Mutating an antibody against the thioesterase YigI

The antibody Fv described here covered a patch of the bacterial medium/long-chain acyl-CoA thioesterase YigI, where exposed strands, flanked by helix and loops, mix hydrophobic and charged side chains. All structures and outcomes below are computed predictions, plausible but untested by experiment.

Target sequence: MKFEPKSDTYKKKVKESFERQEFMKLINAQLIDVRPGYCEIHVPYHSSLTQQHGFFHAGIISTIADNAAGYAGFSLMEENSSVLTVEFKINLMAPGDGELLIGKSNVLKNGRTLTICTSEVFISKNGVEKLCAAAQLTLIELKNSSDQK

Starting antibody: VH: EVQLVESGPALVKPTQTLTLTCSFSGFSLSKGRTYVSWIRQPPGKALEWLALIRYNEDEDYITYSSSLKTRLTISKDTSKSQVVLTMTNMDPVDTATYYCARDGDKKYSPLNYFQLWGRGTLVTVSS VL: QPVLTQPPSASGTPGQRVTISCSGSSSIIGNYSLSWYQQVPGTAPKLLIYGEQFRPSGVPDRFSGSKSATSASLAISGLQSEDEADYYCAAFRQTIDPIVVFGGGTKLTVL

Predicted starting complex, target first:
């Protein structure tokens, strides 16, 4: 589905919001692509992000699924709005065994109040991408509640 | 085999606008993420990154060196497999060899680096 | 503006091991994609190391890369006369607003 943003500065607001997140800095998450109703976030491997077997922790996988969806939805929202995740379900289908996590999210439905997104998380190893998680998310737009403090 | 060739004037007068073209063979700029940079090197001095263009299917992402951004414009022409750099208000301190370089193949690594370089073109700025 | 700092020169004799450093902030060294380039005078730079430690095909295994919190290193073991060149580190931030910076370069002399 093709969406239209409500602001021609939608990339700037998403970039600035992402950069205000200290947690994204802590995990070295990278905002790679933002389009109307789409967001892609990468996290390079680091041993501090691993679970007990040296694979990416499910928490990191879930974080990029949630953040990519939040910004996919945020890209369609009004300039003076903020976004919150209401709920999500994630299926962890394969180990995060690789060099890079790749979170891709699309808006399924941009409703008046609720926005529904899907996220897919891939693990890249030796140039081969494998799907390792899938999620569905419900977001809410908080109008007249700017994301910027 | 992929090759990069820089072309443009060898001599430019102060205040004039420089236009450089990077021509590619062996890949297309119309699909997927392709990262191309312009980098310059004054004689006997260090490499200086100038600009980068990243193409994706919907739009390009472009970044300029912060110190030079008011003077630089980078664009692409997919029909000619070219990336073009324009630099305004040239000054003798801009005399340098200008290189174009392409990012690495993401099939083999998700990381960024300059895998492929042109041979460079010397631009002299003199009255 | 990000900055990478290299020593302006280094030297060694054939067969020795030489290390060239590249210093920067912890955010640059920790978060950017680091790479090393060799430039023989009169030629274009050539990639030696990417992703701080990986060698592309055709680069001898006597070239190696590593990093710490605020520094990256290029090591050349078994130094050869043809290794006499300028060496540059670079850092590349892959975002929708990408950033690239080069170090100042190190002139390696083989004695």
């Amino acid at each position: 589905m093709k969406f239209e943003p409500k602001s021609d500065t939608y990339k700037k607001k998403v970039k600035e919001s992402f950069e205000r997140q200290e947690f994204m800095k802590l995990i070295n998450a990278q905002l790679i692509d933002v389009r109307p109703g789409y967001c892609e976030i990468h996290v390079p491997y680091h041993s501090s992000l691993t679970q007990q077997h040296g694979f990416f922790h499910a928490g990191i996988i879930s974080t990029i699924a949630d953040n990519a969806a939040g910004y996919a939805g945020f890209s369609l929202m009004e300039e003076n709005s903020s976004v919150l995740t209401v709920e999500f379900k994630i299926n962890l289908m394969a180990p995060g065994d690789g060099e890079l996590l790749i979170g891709k999210s699309n808006v399924l439905k941009n409703g008046r109040t609720l926005t529904i997104c899907t996220s897919e998380v891939f693990i890249s190893k030796n140039g081969v991408e494998k799907l390792c998680a899938a999620a569905q998310l419900t977001l809410i737009e908080l109008k007249n509640s700017s994301d910027q403090k | 085999e992929v090759q990069l060739v820089e072309s443009g004037p060898a001599l430019v007068k102060p205040t004039q606008t420089l236009t450089l073209t990077c021509s590619f063979s062996g890949f297309s700029l119309s699909k997927g993420r392709t990262y191309v940079s312009w980098i310059r090197q004054p004689p006997g001095k260090a490499l200086e990154w100038l600009a980068l263009i990243r193409y994706n299917e919907d739009e390009d992402y472009i970044t300029y060196s912060s110190s030079l951004k008011t003077r630089l414009t980078i664009s692409k022409d997919t029909s000619k497999s070219q990336v073009v750099l324009t630099m305004t208000n040239m000054d003798p301190v801009d005399t340098a060899t200008y290189y174009c370089a392409r990012d690495g193949d993401k099939k083999y690594s998700p990381l960024n680096y300059f895998q492929l370089w042109g041979r460079g073109t010397l631009v002299t700025v003199s009255s | 503006q990000p900055v990478l700092t290299q020593p302006p020169s280094a030297s060694g004799t054939p067969g020795q091991r030489v290390t060239i450093s590249c210093s920067g902030s912890s955010s640059i060294i920790g978060n950017y994609s680091l790479s090393w380039y060799q430039q023989v005078p009169g030629t274009a730079p050539k990639l030696l190391i990417y992703g701080e430690q990986f060698r592309p095909s055709g680069v001898p295994d006597r070239f190696s890369g590593s990093k710490s919190a605020t520094s990256a290193s290029l090591a050349i073991s078994g130094l050869q006369s043809e290794d006499e060149a300028d060496y540059y580190c670079a850092a590349f931030r892959q975002t929708i607003d990408p950033i690239v910076v080069f170090g100042g370069g190190t002139k390696l002399t083989v004695l």

Residues are numbered sequentially along each chain. Each mutant was made from, and compared with, the best design up to that point, called the parent.

Light-chain Gln94→Tyr, in CDR-L3, was predicted to bind worse. The ring kept glutamine's packing on target Ile32 and also reached Gln30, but light-chain Asn31 lost its hold on target Asn28. The added bulk may have displaced the neighboring loop.

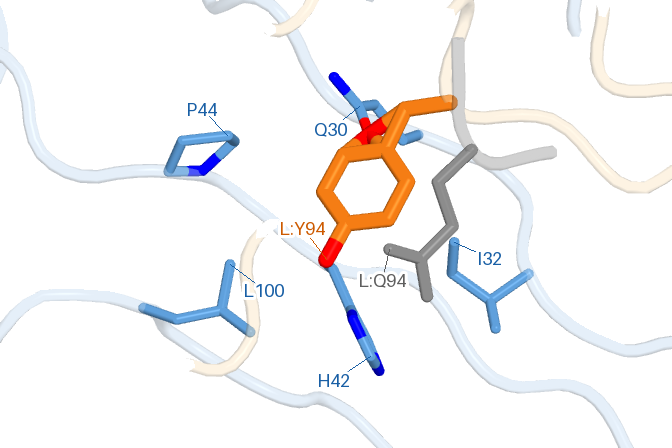
Light-chain Gln94→Tyr near target Gln30 and Ile32, with the old side chain gray, the new one orange and target residues blue. These views use one predicted model apiece and draw its polar contacts as dashes; some don't hold up in repeat predictions, and the text doesn't count them.

Heavy-chain Asp58→Trp + Tyr61→Lys, both in CDR-H2, made the modelled interaction far weaker. Asp58 had formed a salt bridge with target Arg35, while Tyr61 had packed on target Lys11 and Asp33 and hydrogen-bonded to Asp33 and the Val34 backbone. The mutant could not be placed reliably, and the two effects could not be separated.

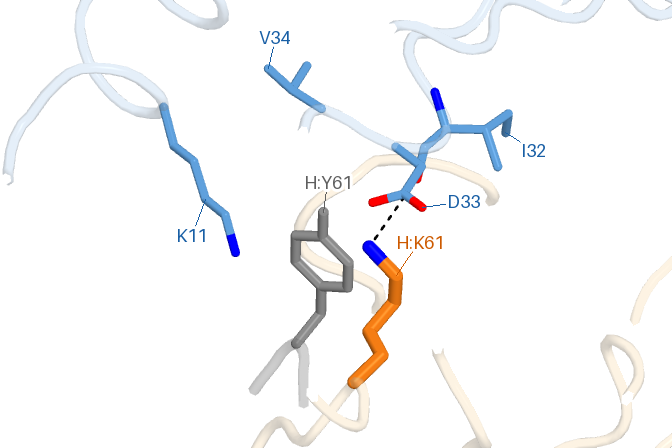
Heavy-chain Tyr61→Lys with target Lys11, Asp33 and Val34.

Heavy-chain Asp58→Thr + light-chain Ile96→Val was computed to be highly unfavorable, with no dependable binding mode. Threonine removed the charge that had paired with target Arg35. Valine shortened a CDR-L3 side chain that had rested against target Lys15, Leu31, Ile32 and Asp33. Either could have contributed.

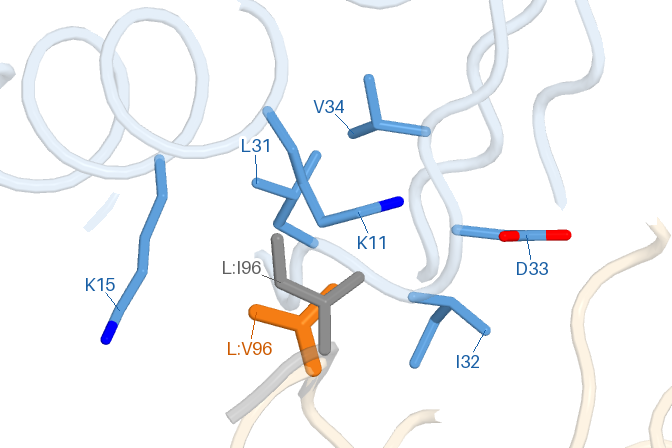
Light-chain Ile96→Val with target Lys15, Leu31, Ile32 and Asp33.

With heavy-chain Arg33→Lys, in CDR-H1, the modelled interaction got weaker. Lysine still packed on target Ile32 but lost arginine's salt bridges to Asp33 and Glu40, and the heavy-chain Asp58 bridge to target Arg35 also went. Arginine's reach and broad guanidinium group probably mattered beyond its charge.

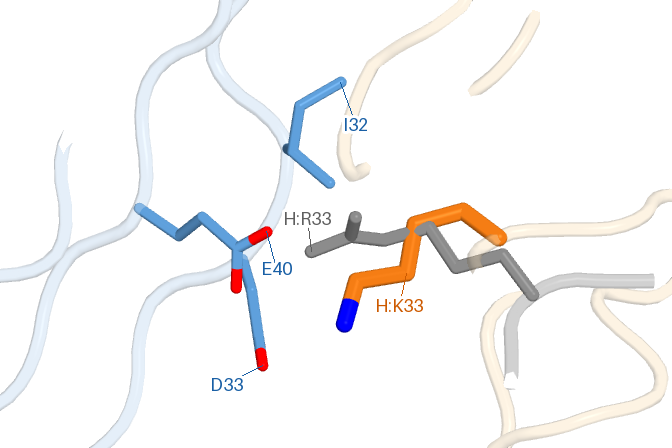
Heavy-chain Arg33→Lys with target Ile32, Asp33 and Glu40, the old binder laid onto the new pose.

Heavy-chain Tyr61→Phe was predicted to bind far worse, and its placement was uncertain. Only the hydroxyl was removed, suggesting that the hydrogen bonds to target Asp33 and the Val34 backbone supplied something the ring alone could not.

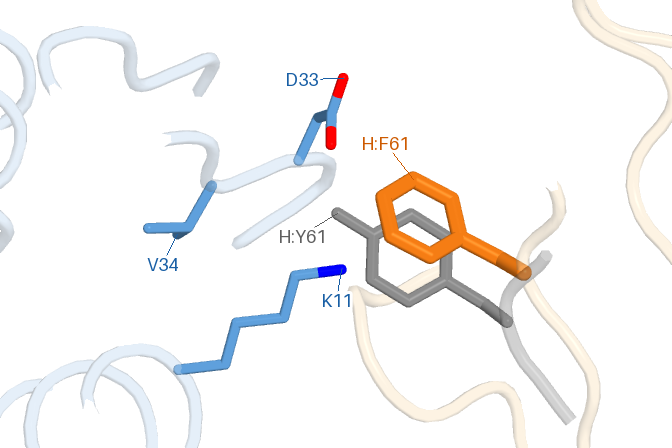
Heavy-chain Tyr61→Phe with target Lys11, Asp33 and Val34.

On its own, light-chain Ile96→Val was computed to be unfavorable, though less so than when paired with heavy-chain Asp58→Thr. No trustworthy pose emerged. Valine was probably too short to fill the space between target Lys15 and the Leu31 strand.

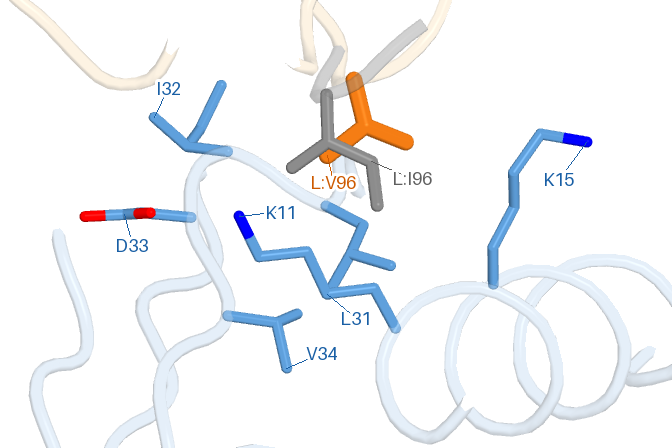
Light-chain Ile96→Val with target Lys15 and the strand from Leu31 to Val34.

Light-chain Asn31→Arg, in CDR-L1, left predicted binding about the same, so the parent stayed. Packing moved from target Asn28 to Lys25, while the backbone hydrogen bond to Asn28, which needs no particular side chain, survived.

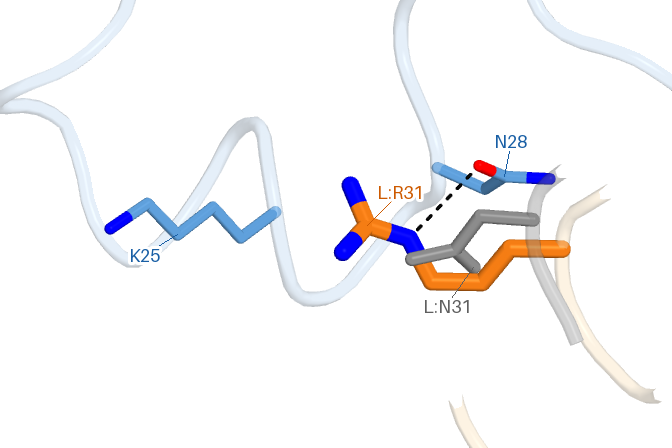
Light-chain Asn31→Arg with target Lys25 and Asn28.

Light-chain Gly30→Leu + Ser33→Ile, also in CDR-L1, strengthened the modelled interaction and became the parent. Gly30 had only grazed target Asn28, and Ser33 had no lasting contact. Now the Leu30 backbone hydrogen-bonded to Asn28, and Ile33 packed on target Pro44, a natural partner for a hydrophobic side chain. Light-chain Asn31 shifted to target Lys25 and Gln30, and heavy-chain Ser109 gained a hydrogen bond to target Glu99. Neither mutation could be credited alone.

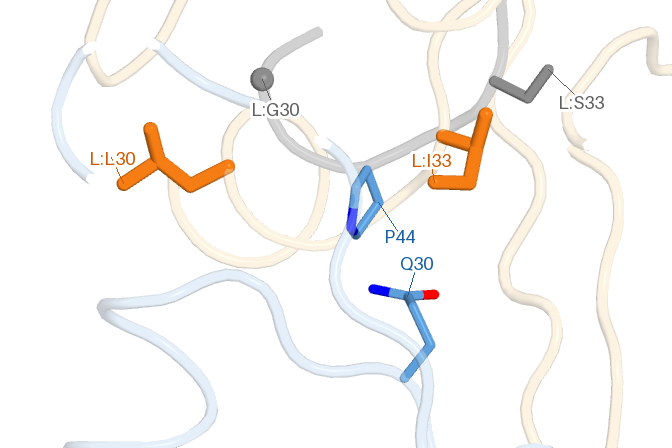
Light-chain Gly30→Leu + Ser33→Ile with target Gln30 and Pro44.

Light-chain Arg93→Gln, in CDR-L3, was predicted to bind far worse. Arginine had formed a salt bridge with Glu19 on the target helix, which neutral glutamine could not reproduce. That loss may explain why the mutant had no reliable pose.

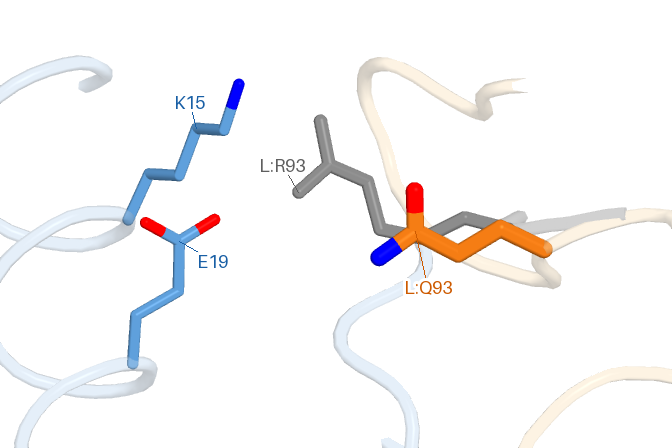
Light-chain Arg93→Gln with target Lys15 and Glu19.

Light-chain Asn31→Asp was computed to be roughly neutral and was not kept. Aspartate retained the packing on target Lys25 and the backbone hydrogen bond to Gln30, but lost the hydrogen bond to the Lys25 backbone. Gains and losses elsewhere apparently balanced. This position had now tolerated either charge.

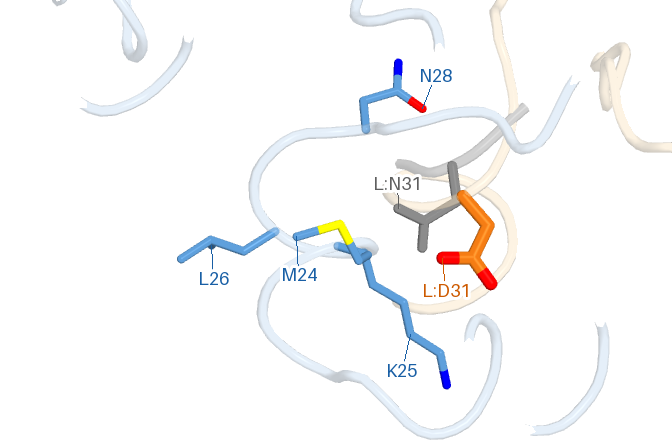
Light-chain Asn31→Asp with target Lys25 and Asn28.

Heavy-chain Tyr35→Phe, in CDR-H1, weakened the modelled interaction greatly and left the binding mode unresolved. Tyrosine had only brushed target Ile32, so its contacts did not explain the result. The hydroxyl may have supported the antibody's own loops.

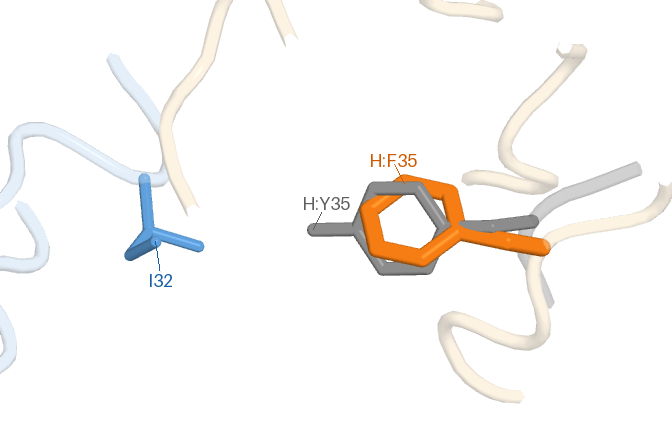
Heavy-chain Tyr35→Phe with target Ile32.

Light-chain Tyr32→Phe, in CDR-L1, was predicted to bind better and was carried forward. Both rings made only marginal contact with target Asn28, but light-chain Ile33 gained packing on target Gln30, and light-chain Phe54 on target Tyr45. The benefit was probably indirect, through the way the loops settled.

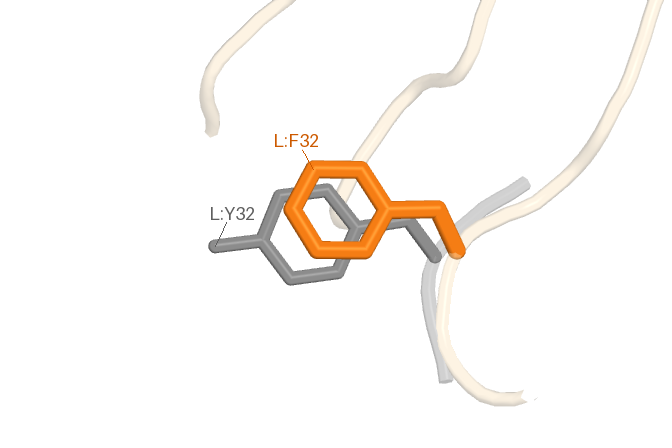
Light-chain Tyr32→Phe, with no target residue close enough to be drawn.

Light-chain Phe54→Leu, in CDR-L2, was computed to be strongly unfavorable. The ring had packed on target Tyr45 and Glu99, whereas leucine made no sustained contact. Heavy-chain CDR-H3 also lost contacts with target Glu99, Leu100 and Ser124, suggesting that the broad aromatic face steadied this whole side of the interface.

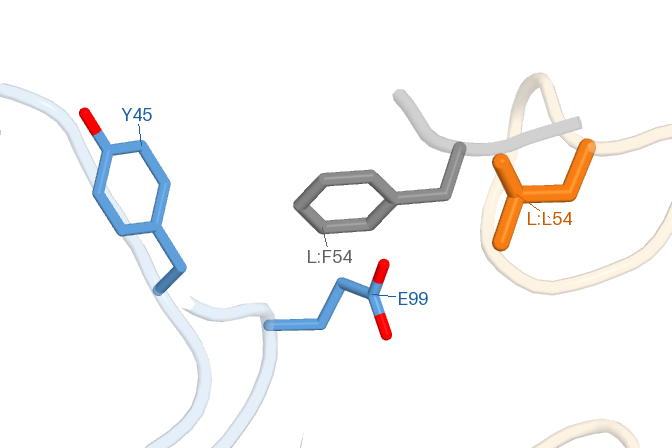
Light-chain Phe54→Leu with target Tyr45 and Glu99.

The modelled interaction got weaker with heavy-chain Ser109→Val, in CDR-H3. Valine could not make serine's hydrogen bond to target Glu99 and scarcely reached Leu100. Neighboring heavy-chain Pro110 lost its packing on target Leu100 and Ser124, so the small polar side chain probably helped seat the loop.

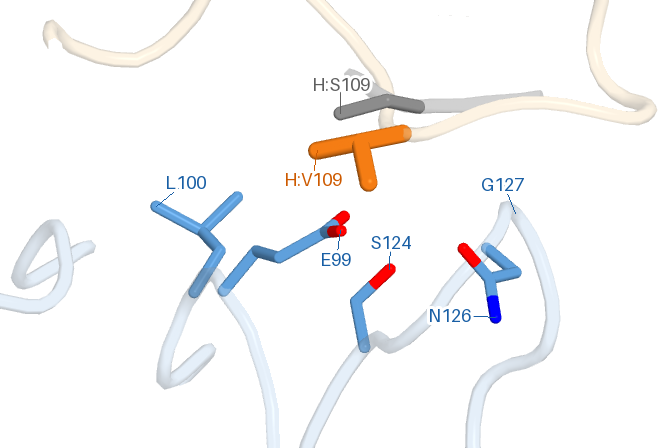
Heavy-chain Ser109→Val with target Glu99, Leu100 and Ser124.

Light-chain Ile33→Val + Tyr50→Phe was predicted to bind far worse and could not be positioned with confidence. Ile33 had packed on target Gln30 and Pro44, while Tyr50, a framework residue, had packed on and hydrogen-bonded to target Glu99. Reduced packing, the missing hydroxyl or both could have been responsible.

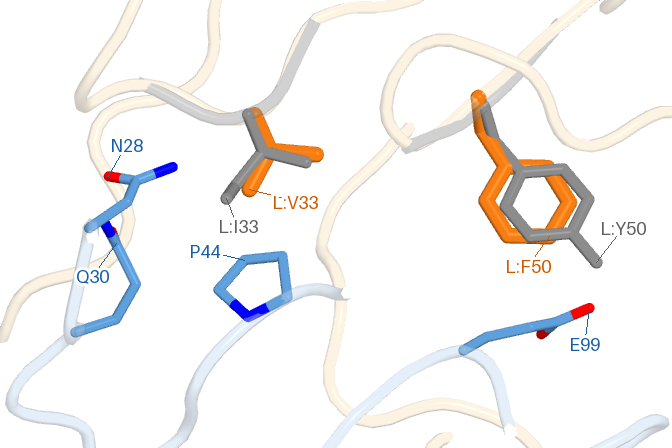
Light-chain Ile33→Val + Tyr50→Phe with target Gln30, Pro44 and Glu99, the mutant laid onto the parent's pose.

Heavy-chain Asp58→Leu left the modelled interaction essentially unchanged and was set aside. In this parent, aspartate hardly reached target Arg35, so there was no salt bridge to lose. Leucine packed on Arg35, perhaps offset by contacts that CDR-L3 lost with target Gln30 and Lys11.

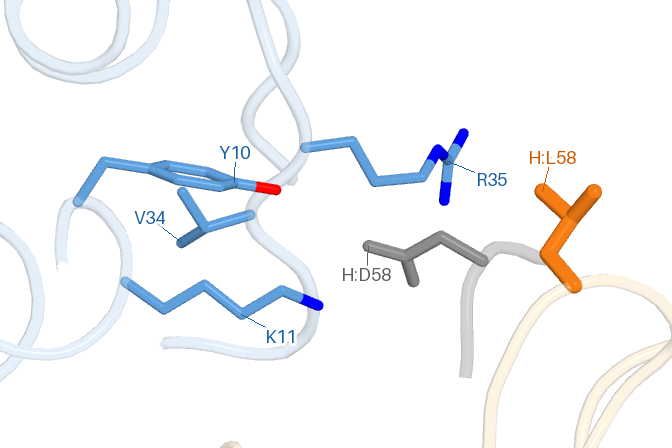
Heavy-chain Asp58→Leu with target Lys11, Val34 and Arg35.

Light-chain Ile96→Leu was computed to be favorable and was kept. Leucine preserved the backbone hydrogen bond to target Leu31 and the packing on Lys11 and Asp33, while trading Lys15 for Leu31 and Val34. Branching farther from the backbone apparently let it fit the strand better, where the shorter valine had fallen short.

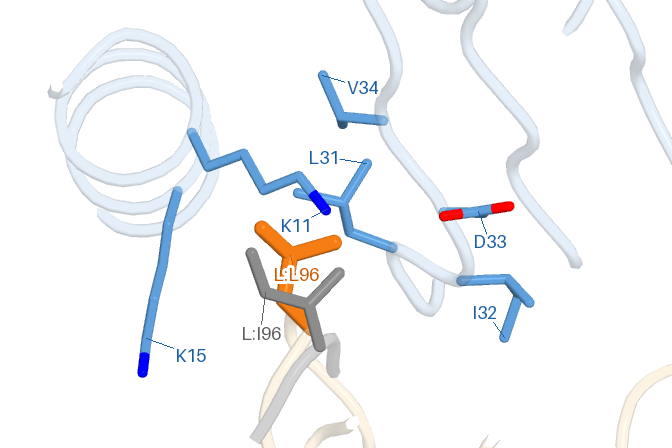
Light-chain Ile96→Leu with target Lys11, Leu31, Asp33 and Val34.

The best design overall thus carried light-chain Gly30→Leu + Tyr32→Phe + Ser33→Ile + Ile96→Leu. It had a confidently modelled interface and was predicted to bind far better than the starting antibody.

Final antibody: VH: EVQLVESGPALVKPTQTLTLTCSFSGFSLSKGRTYVSWIRQPPGKALEWLALIRYNEDEDYITYSSSLKTRLTISKDTSKSQVVLTMTNMDPVDTATYYCARDGDKKYSPLNYFQLWGRGTLVTVSS VL: QPVLTQPPSASGTPGQRVTISCSGSSSIILNFILSWYQQVPGTAPKLLIYGEQFRPSGVPDRFSGSKSATSASLAISGLQSEDEADYYCAAFRQTLDPIVVFGGGTKLTVL

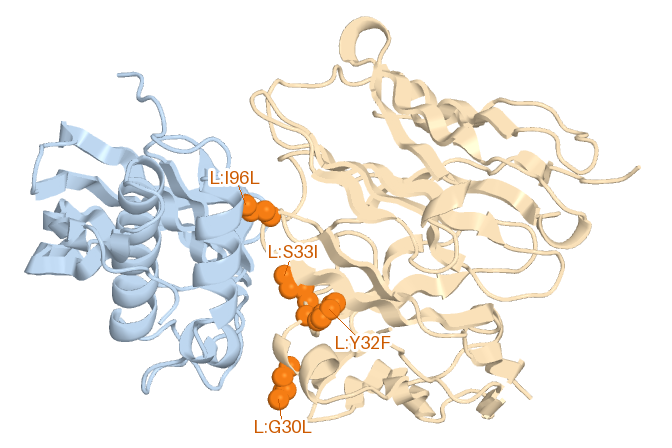
The whole final complex, with the target pale blue, the binder pale orange and side chains that differ from the start as orange spheres.

Along the target's Gln30 to Val34 strand, the predictions favored backbone pairing with Leu31 and a leucine at light-chain 96. The nearby charges suited heavy-chain Arg33 opposite target Glu40, and light-chain Arg93, which paired with target Glu19 when tested. Heavy-chain 61 favored tyrosine, which hydrogen-bonded to target Lys11 in the final model. Heavy-chain Glu59 and light-chain Asp97 complemented target Lys11 and Lys15, though neither was varied.

Around target Pro44, Tyr45 and Glu99, the predictions favored an aromatic ring at light-chain 54 and serine at heavy-chain 109. Light-chain Leu30 with Ile33, and Ile33 with Tyr50, were supported only as pairs. Light-chain 32 preferred phenylalanine to tyrosine, while light-chain 31 and, in the later parent, heavy-chain 58 offered some freedom. The changes to avoid were tyrosine at light-chain 94, smaller side chains at light-chain 54 or 96, replacement of either arginine, and removal of the hydroxyl at heavy-chain 35, 61 or 109.